Q: The target is an arsenate reductase (glutaredoxin) from Bacteroidota: MMIQILHNNRCSKSRCALQYLENEHIAHQVIPYLENPLNKEELRELINKLGITPEALVRKNEAVYKEHYQDKTFSDEEWISILTENPILIERPIVIKGNKAVIGRPLETVVELLKA

The starting binder is a nanobody: EVQLQASGGGLVQAGGSLRLSCAASRSVSSTYNMGWYRQAPGKQRELVASISSGGGTNYPDSVKGRFAISRDNAENTVYLQMNSLKPEDTAVYYCNTWRLFSPSFWGQGTQVTVSS

Predicted structure:
Amino acid sequence: MMIQILHNNRCSKSRCALQYLENEHIAHQVIPYLENPLNKEELRELINKLGITPEALVRKNEAVYKEHYQDKTFSDEEWISILTENPILIERPIVIKGNKAVIGRPLETVVELLKA
Amino acid sequence: EVQLQASGGGLVQAGGSLRLSCAASRSVSSTYNMGWYRQAPGKQRELVASISSGGGTNYPDSVKGRFAISRDNAENTVYLQMNSLKPEDTAVYYCNTWRLFSPSFWGQGTQVTVSS
């Protein structure tokens, strides 16, 4: 089963997860989601694999969140639109294996996913 | 299995241009994203251009305005037009196709060397 990782090289947790894949010689594809953003259907499927709400995927310490979205209420579909328009808001890393995905925070979540 | 062949590399003077081609051995679904990566000795492979399944293009700041990616579905080929080349663009260039939740494919590299 092929492994995919949504990766941000400026993020230490993302680099940690990628390094783990490389050190363990696990075949994987890096998904450059910041340069090539997910469309809405891809994001819905990712959220389904994660088993979380769209809002739970949002990085609330980002400037764009604080400036435009803080202290407002949005539906799940509205959050999906916001995340597609602002990929920096998507929590990272995300590791995908088959029908499941995890946010790699902490790294143990990635280790457990890959053992399944 | 899809095989990708990258070509068009070579030696060029700073300020010059090159056009790289990446031909697929069979039709790649229009739902796949395509991209070009480069790797210089001692550095990590980095994305330099992508074209989404919807036709959107993206570039990192280091090449924005100088590089242009395009695809020709009739020829199963992706191109990278590289203008205003600099010595720091010297690297092996690789093409890649991917789709989230699907297997990915890589081409063998083509060397680009920018002198002076």
């Amino acid at each position: 089963m092929m492994i995919q990782i949504l990766h941000n090289n400026r993020c230490s947790k993302s680099r940690c997860a990628l390094q783990y894949l490389e050190n363990e010689h696990i075949a994987h594809q890096v998904i450059p989601y910041l340069e090539n953003p997910l469309n809405k259907e891809e994001l819905r499927e990712l959220i389904n694999k994660l088993g979380i709400t769209p809002e739970a995927l949002v990085r609330k310490n980002e400037a764009v969140y604080k400036e435009h979205y803080q202290d407002k209420t949005f539906s799940d579909e509205e959050w999906i639109s916001i995340l597609t328009e602002n990929p920096i808001l998507i929590e990272r890393p995300i590791v995908i294996k088959g029908n499941k995905a995890v946010i790699g925070r902490p790294l143990e979540t990635v280790v457990e996913l890959l053992k399944a | 299995e899809v095989q990708l062949q990258a070509s068009g590399g070579g030696l060029v003077q700073a300020g010059g241009s090159l056009r790289l081609s990446c031909a697929a051995s069979r039709s790649v679904s229009s739902t796949y994203n395509m991209g070009w990566y480069r790797q210089a000795p001692g550095k990590q492979r980095e994305l330099v251009a992508s074209i989404s399944s919807g036709g959107g293009t993206n570039y990192p700041d280091s090449v924005k305005g100088r590089f242009a990616i395009s695809r020709d579905n009739a020829e199963n080929t992706v191109y990278l037009q590289m203008n205003s080349l600099k010595p720091e663009d010297t690297a092996v260039y690789y093409c890649n196709t991917w789709r989230l939740f699907s297997p990915s494919f890589w081409g063998q590299g083509t060397q680009v060397t920018v002198s002076s």

Where do they meet?

A: At a site spanning the target's strand residues Gln4 and Gln29, loop residues Pro32 to Leu38, and the helix from Glu42 to Lys49. The binder's CDR3 supplies most contacts, with Trp98, Leu100 and Phe101 lying against this surface. Numbering is sequential along each chain, not by an antibody scheme. All structures and binding effects here are computed, not measured.

Q: Which direction does predicted affinity move with the binder edit p.Ser104Asn?

A: Downward. In CDR3, Ser104 hydrogen-bonds to the target's Gln29 and rests against it. The larger amide may fit poorly there, but the variant cannot be placed reliably, so its contacts are unknown.

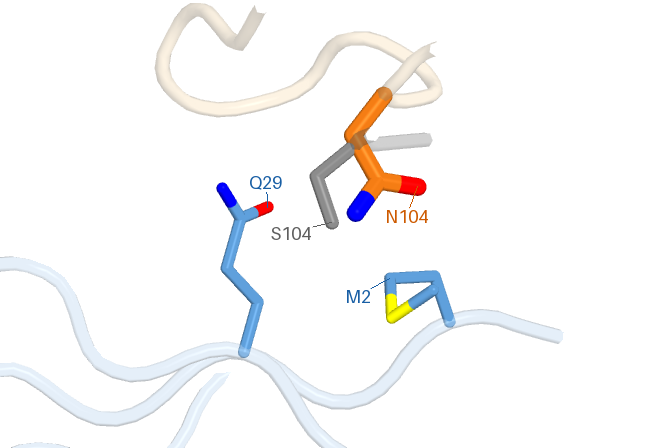
The p.Ser104Asn edit near target Met2 and Gln29, with the old side chain gray, the new one orange and target residues blue. These views use one predicted model apiece and draw its polar contacts as dashes; the text goes by what most predictions agree on, which may be fewer bonds.

Q: Would you expect p.Asn96Phe + p.Arg99Tyr + p.Phe101Tyr to loosen the binder's hold?

A: Yes, the predicted hold loosens greatly. In the current lead, Asn96 hydrogen-bonds to target Gln29, the backbones of Arg99 and Phe101 bond to Gln4, and the Phe101 ring nestles among Glu42, Glu45, Leu46, Lys49 and Ile96. No dependable arrangement emerges for the variant, and none of these CDR3 edits can be blamed alone.

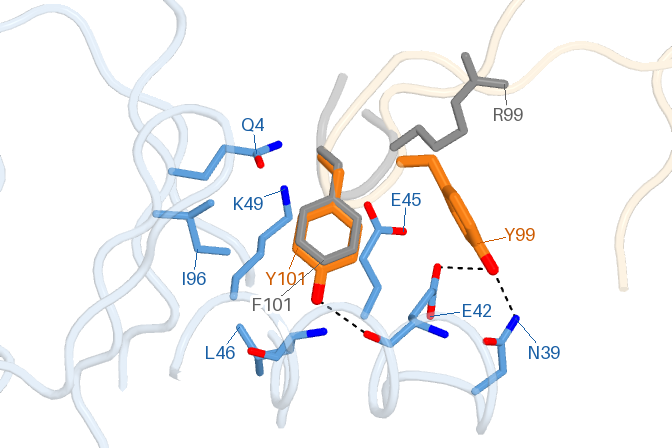
The p.Phe101Tyr and p.Arg99Tyr edits, with target residues including Gln4, Leu46 and Ile96.

Q: True or false: relative to the current lead, p.Ser52Asn + p.Asn58Tyr + p.Phe101Gly would favor binding.

A: False; it is predicted to disfavor binding heavily. In CDR2, Ser52 grazes target Asn36 and Asn58 bonds to the backbone of Glu35. Glycine at 101 removes a ring from a partly hydrophobic pocket, a plausible cost, but the edits come together and the variant's placement is uncertain.

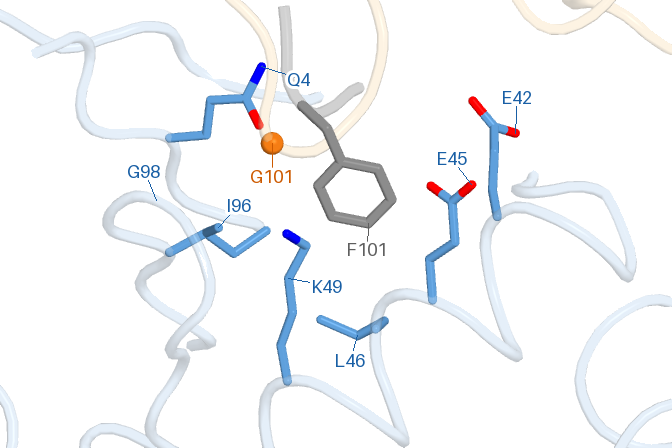
The p.Phe101Gly edit beside target Glu42, Leu46, Lys49 and Ile96.

Q: Which way does computed affinity go with p.Ser50Glu?

A: Upward, and this becomes the current lead. Ser50 in CDR2 only brushes target Glu35 and Asn36, Glu50 only brushes Pro32, and the binder's Asn58 stops leaning on Glu35. These contacts don't explain the gain.

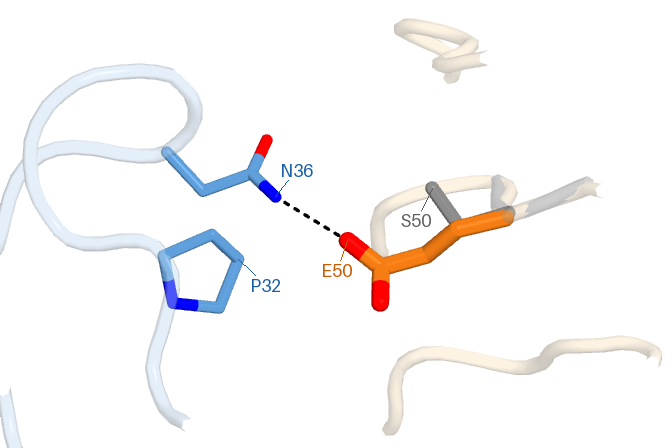
The p.Ser50Glu edit near target Pro32 and Asn36, with the old binder overlaid on the new pose.

Q: Would you expect p.Trp98Phe to weaken the hold?

A: Yes, severely, in the prediction. Trp98 in CDR3 covers target Gln29, Ile31 and Pro32. A smaller ring probably cannot span that stretch, though the variant has no trustworthy placement to confirm it.

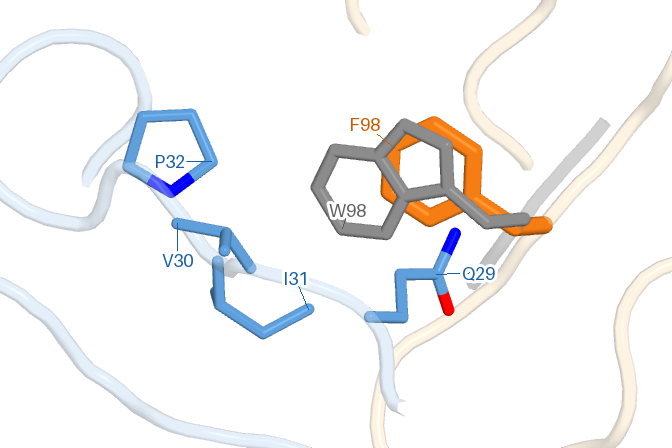
The p.Trp98Phe edit beside target Gln29, Val30, Ile31 and Pro32.

Q: True or false: p.Asn33Tyr + p.Gly56Thr + p.Asn58Tyr would favor binding.

A: True, by a large predicted margin, and all three are carried forward. None of the old residues holds a steady contact. Now Tyr33 in CDR1 lies on target Pro32 and hydrogen-bonds to Asn36, Thr56 in CDR2 meets Pro32, and Tyr58 covers Leu18 and Val30 while bonding to Glu22.

The binder also shifts. Its framework Tyr37 reaches Met2 and the His28 backbone, and Glu50 bonds to the Val30 backbone, while CDR3 gives up some contacts, including Asn96 with Gln29. The credit belongs to the set.

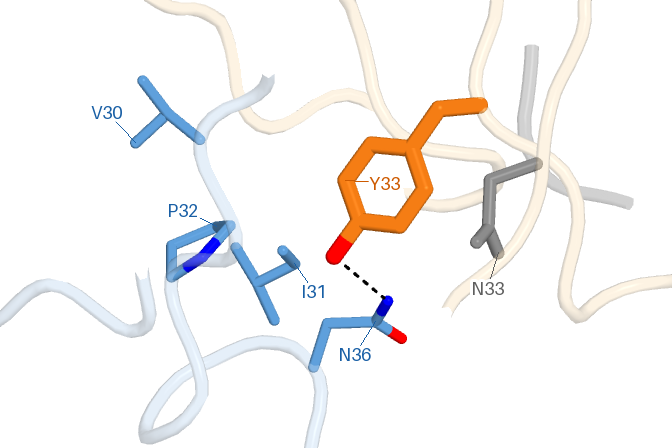
The p.Asn33Tyr edit beside target Val30, Ile31, Pro32 and Asn36.

Q: Where does p.Ser104Pro take the predicted affinity?

A: Downward. Proline touches target Met2 but has no hydroxyl to keep the bond to Gln29, and the binder's neighboring Pro103 leaves Met1. In this setting the exchange appears unprofitable.

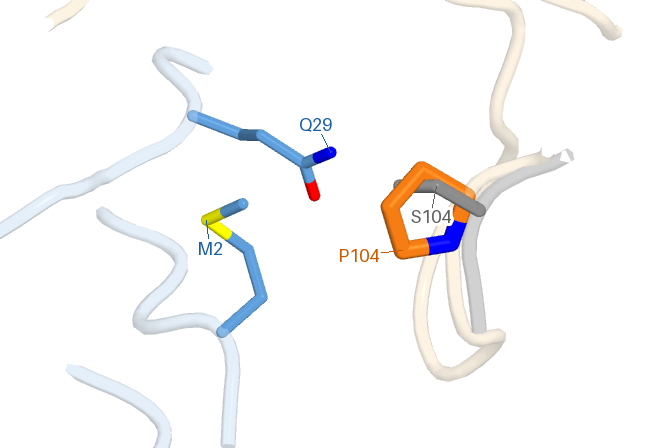
The p.Ser104Pro edit near target Met2 and Gln29.

Q: Should p.Tyr33Glu loosen the hold?

A: Yes, the modelled loss is large. Glutamate keeps the hydrogen bond to target Asn36 but loses the ring's contact with Pro32. The binder shifts, and Tyr37 and Glu50 lose their backbone bonds to the target. This suggests the ring matters more than the polar tip.

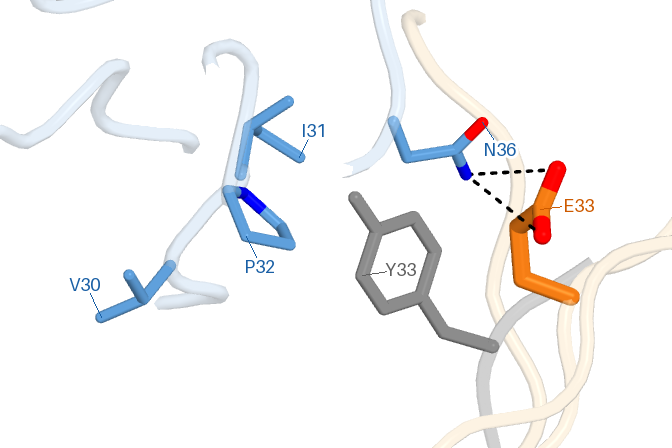
The p.Tyr33Glu edit beside target Ile31, Pro32 and Asn36.

Q: True or false: p.Tyr58Ser would favor binding.

A: False; predicted binding suffers badly. Serine retains a hydroxyl but seems too short to reach target Leu18, Val30 or Glu22, and makes no lasting contact. The backbone bonds from Tyr37 and Glu50 disappear again, so Tyr58 probably steadies the wider interface.

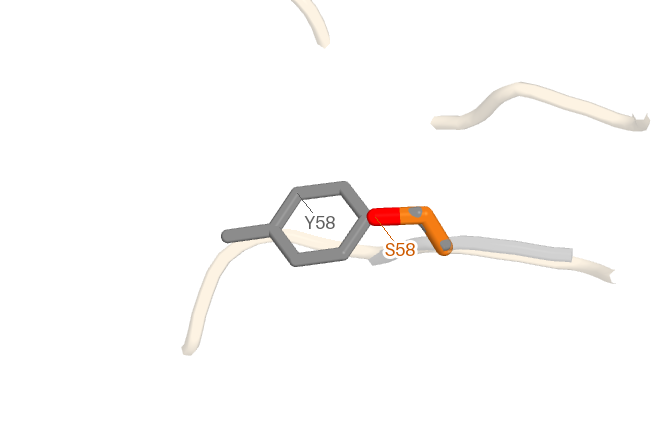
The p.Tyr58Ser edit, with the old binder overlaid on the new pose and no target residue close enough to draw.

Q: Which direction does computed affinity move with p.Phe101Met?

A: Nowhere much, so Phe101 stays. Methionine meets the same pocket residues and keeps the backbone bond to target Gln4, although Pro103 slips off Met1. The pocket apparently accepts a large hydrophobic side chain without needing a ring.

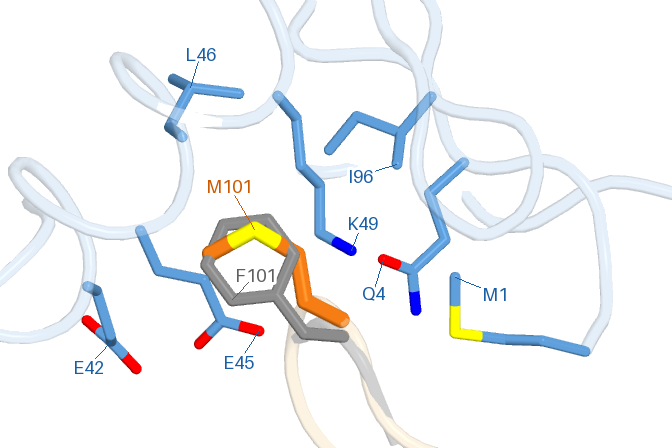
The p.Phe101Met edit among target Glu42, Glu45, Leu46, Lys49 and Ile96.

Q: Would you expect reverting with p.Glu50Ser to loosen the grip?

A: Yes, the predicted grip is far weaker. Glu50 rests on target Val30 and bonds to its backbone, whereas serine hardly reaches it. The binder's Trp98 also leaves Ile31, and new contacts with Glu35 and Asn36 evidently don't compensate.

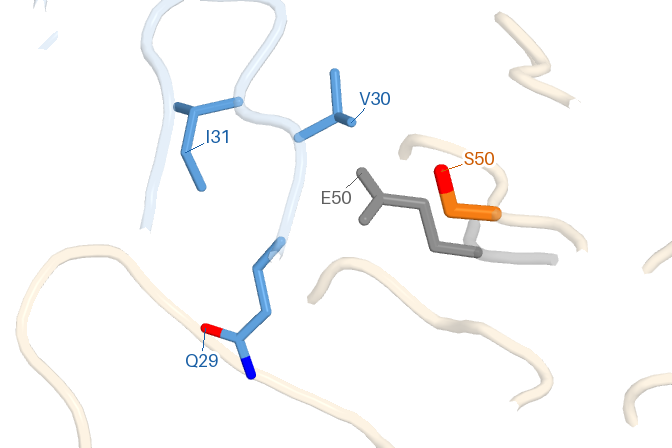
The p.Glu50Ser edit near target Gln29, Val30 and Ile31.

Q: True or false: p.Glu50Asn would favor binding.

A: True, as predicted, and Asn50 joins the current lead. It preserves both the packing and the backbone bond at target Val30, while framework Leu47 gains contact with His28. A neutral amide may be easier to bury against a strand than a charged carboxylate.

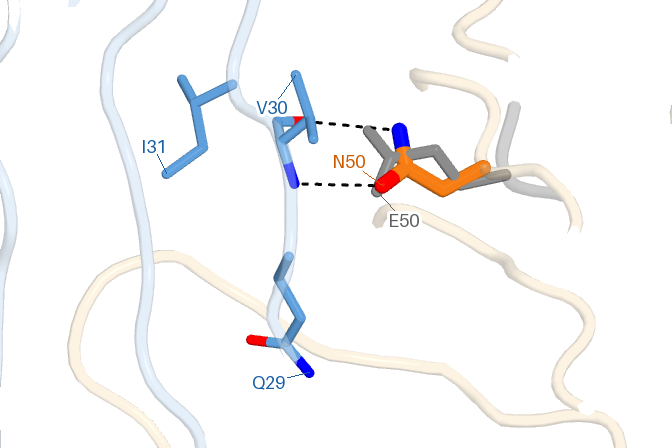
The p.Glu50Asn edit near target Gln29, Val30 and Ile31.

Q: How does predicted affinity move with p.Tyr33Val + p.Tyr58Phe + p.Ser102Leu?

A: Sharply downward. Tyr33 lies on target Ile31 and Pro32, but valine only skims Asn36. Phe58, lacking the hydroxyl that bonds to Glu22, leaves Leu18 and Val30 for Glu35. Leu102 in CDR3 gains a backbone bond to Gln4, which serine scarcely meets, yet the binder shifts and Tyr37 loses its contacts. No single edit can be held responsible.

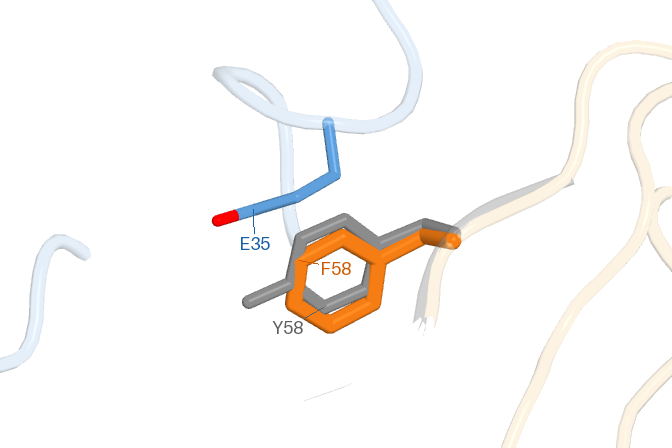
The p.Tyr58Phe edit near target Glu35, with the old binder overlaid on the new pose.

Q: Would p.Tyr58Arg loosen the hold?

A: Yes, greatly, by the prediction. Arginine could in principle pair with target Glu22, but it may be a poor substitute for a flat ring over Leu18 and Val30. That is inference, since the variant's position is unresolved.

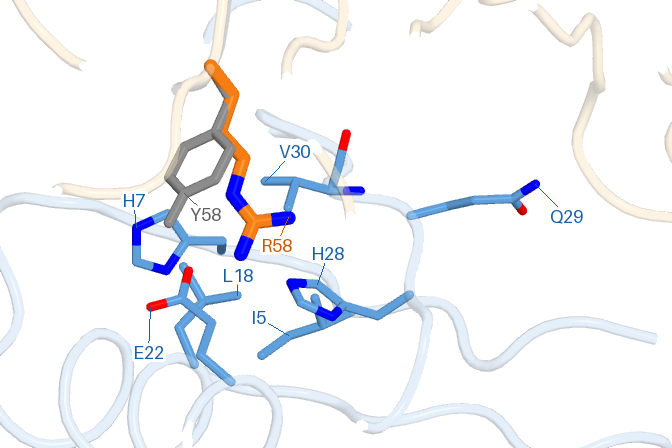
The p.Tyr58Arg edit near target Leu18, Glu22 and Val30, with the variant overlaid on the earlier design's pose.

Q: True or false: p.Asn50Leu + p.Trp98Tyr + p.Arg99Leu would favor binding.

A: False; computed binding is far poorer. Leu50 gives up the bond to target Val30 and moves to Pro32. Tyr98 keeps the contacts with Gln29 and Ile31 and bonds to the Val30 backbone itself, while Leu99 retains the backbone bond to Gln4. The binder's Tyr37 and Leu47 both lose His28, which may matter, but the edits' effects cannot be separated.

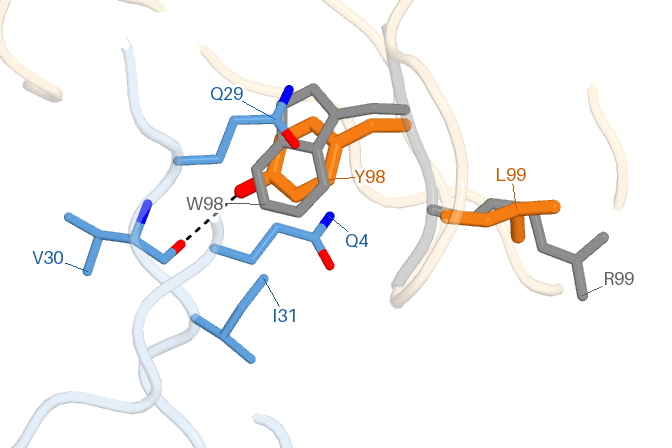
The p.Trp98Tyr and p.Arg99Leu edits beside target Gln4, Gln29, Val30 and Ile31.

Q: Which way does predicted affinity move with p.Ser104Pro, now that Asn50 is present?

A: It stays about level, and Ser104 is kept. Proline again trades the bond to target Gln29 for contact with Met2, while the binder's Gln44, Leu100 and Pro103 lose contacts. These changes don't explain why it costs less here.

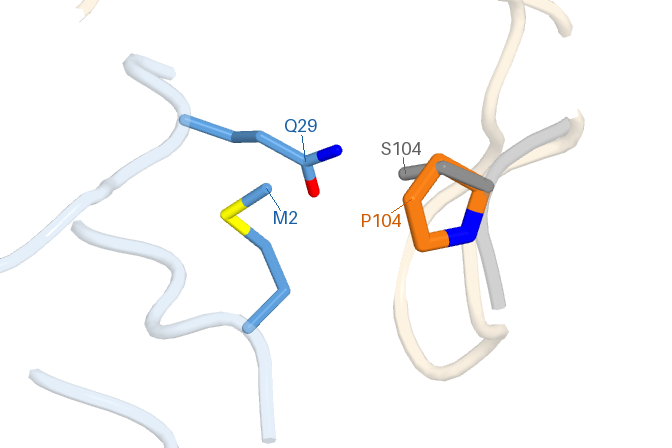
The p.Ser104Pro edit beside target Met2 and Gln29.

Q: Which design is best overall?

A: The one carrying p.Asn33Tyr + p.Ser50Asn + p.Gly56Thr + p.Asn58Tyr, predicted to bind far better than the start, with a confidently modelled interface: EVQLQASGGGLVQAGGSLRLSCAASRSVSSTYYMGWYRQAPGKQRELVANISSGGTTYYPDSVKGRFAISRDNAENTVYLQMNSLKPEDTAVYYCNTWRLFSPSFWGQGTQVTVSS

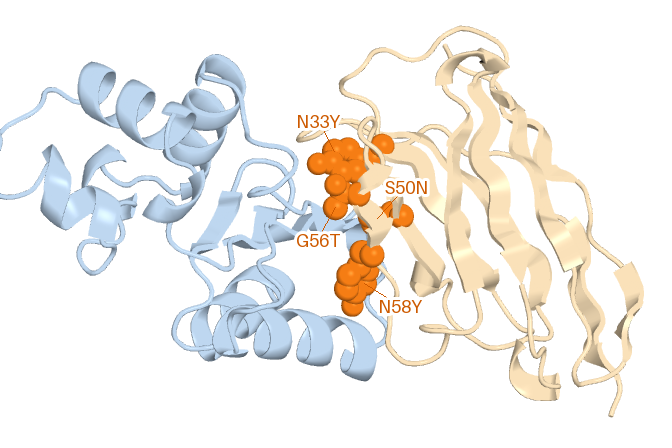
The final complex, with the target pale blue, the binder pale orange and side chains that differ from the start as orange spheres.

Q: What does this target want from a binder?

A: The predictions favor covering its His28 to Pro32 stretch with rings and backbone hydrogen bonds. On the binder, that means tyrosine at 33 over target Ile31 and Pro32, tryptophan at 98 over Gln29 and Ile31, and tyrosine at 58 spanning Leu18, Val30 and Glu22. Position 50 does best with a polar side chain that reaches the Val30 backbone, preferably asparagine. Position 101 suits a large hydrophobe, phenylalanine or methionine, against Leu46 and Ile96. Thr56 and framework Tyr37 add contacts, though neither is varied alone.

The predictions argue against charged replacements for the tyrosines at 33 and 58, serine at 50 or 58, and shrinking Trp98 to phenylalanine. At 104, neither asparagine nor proline improves on serine.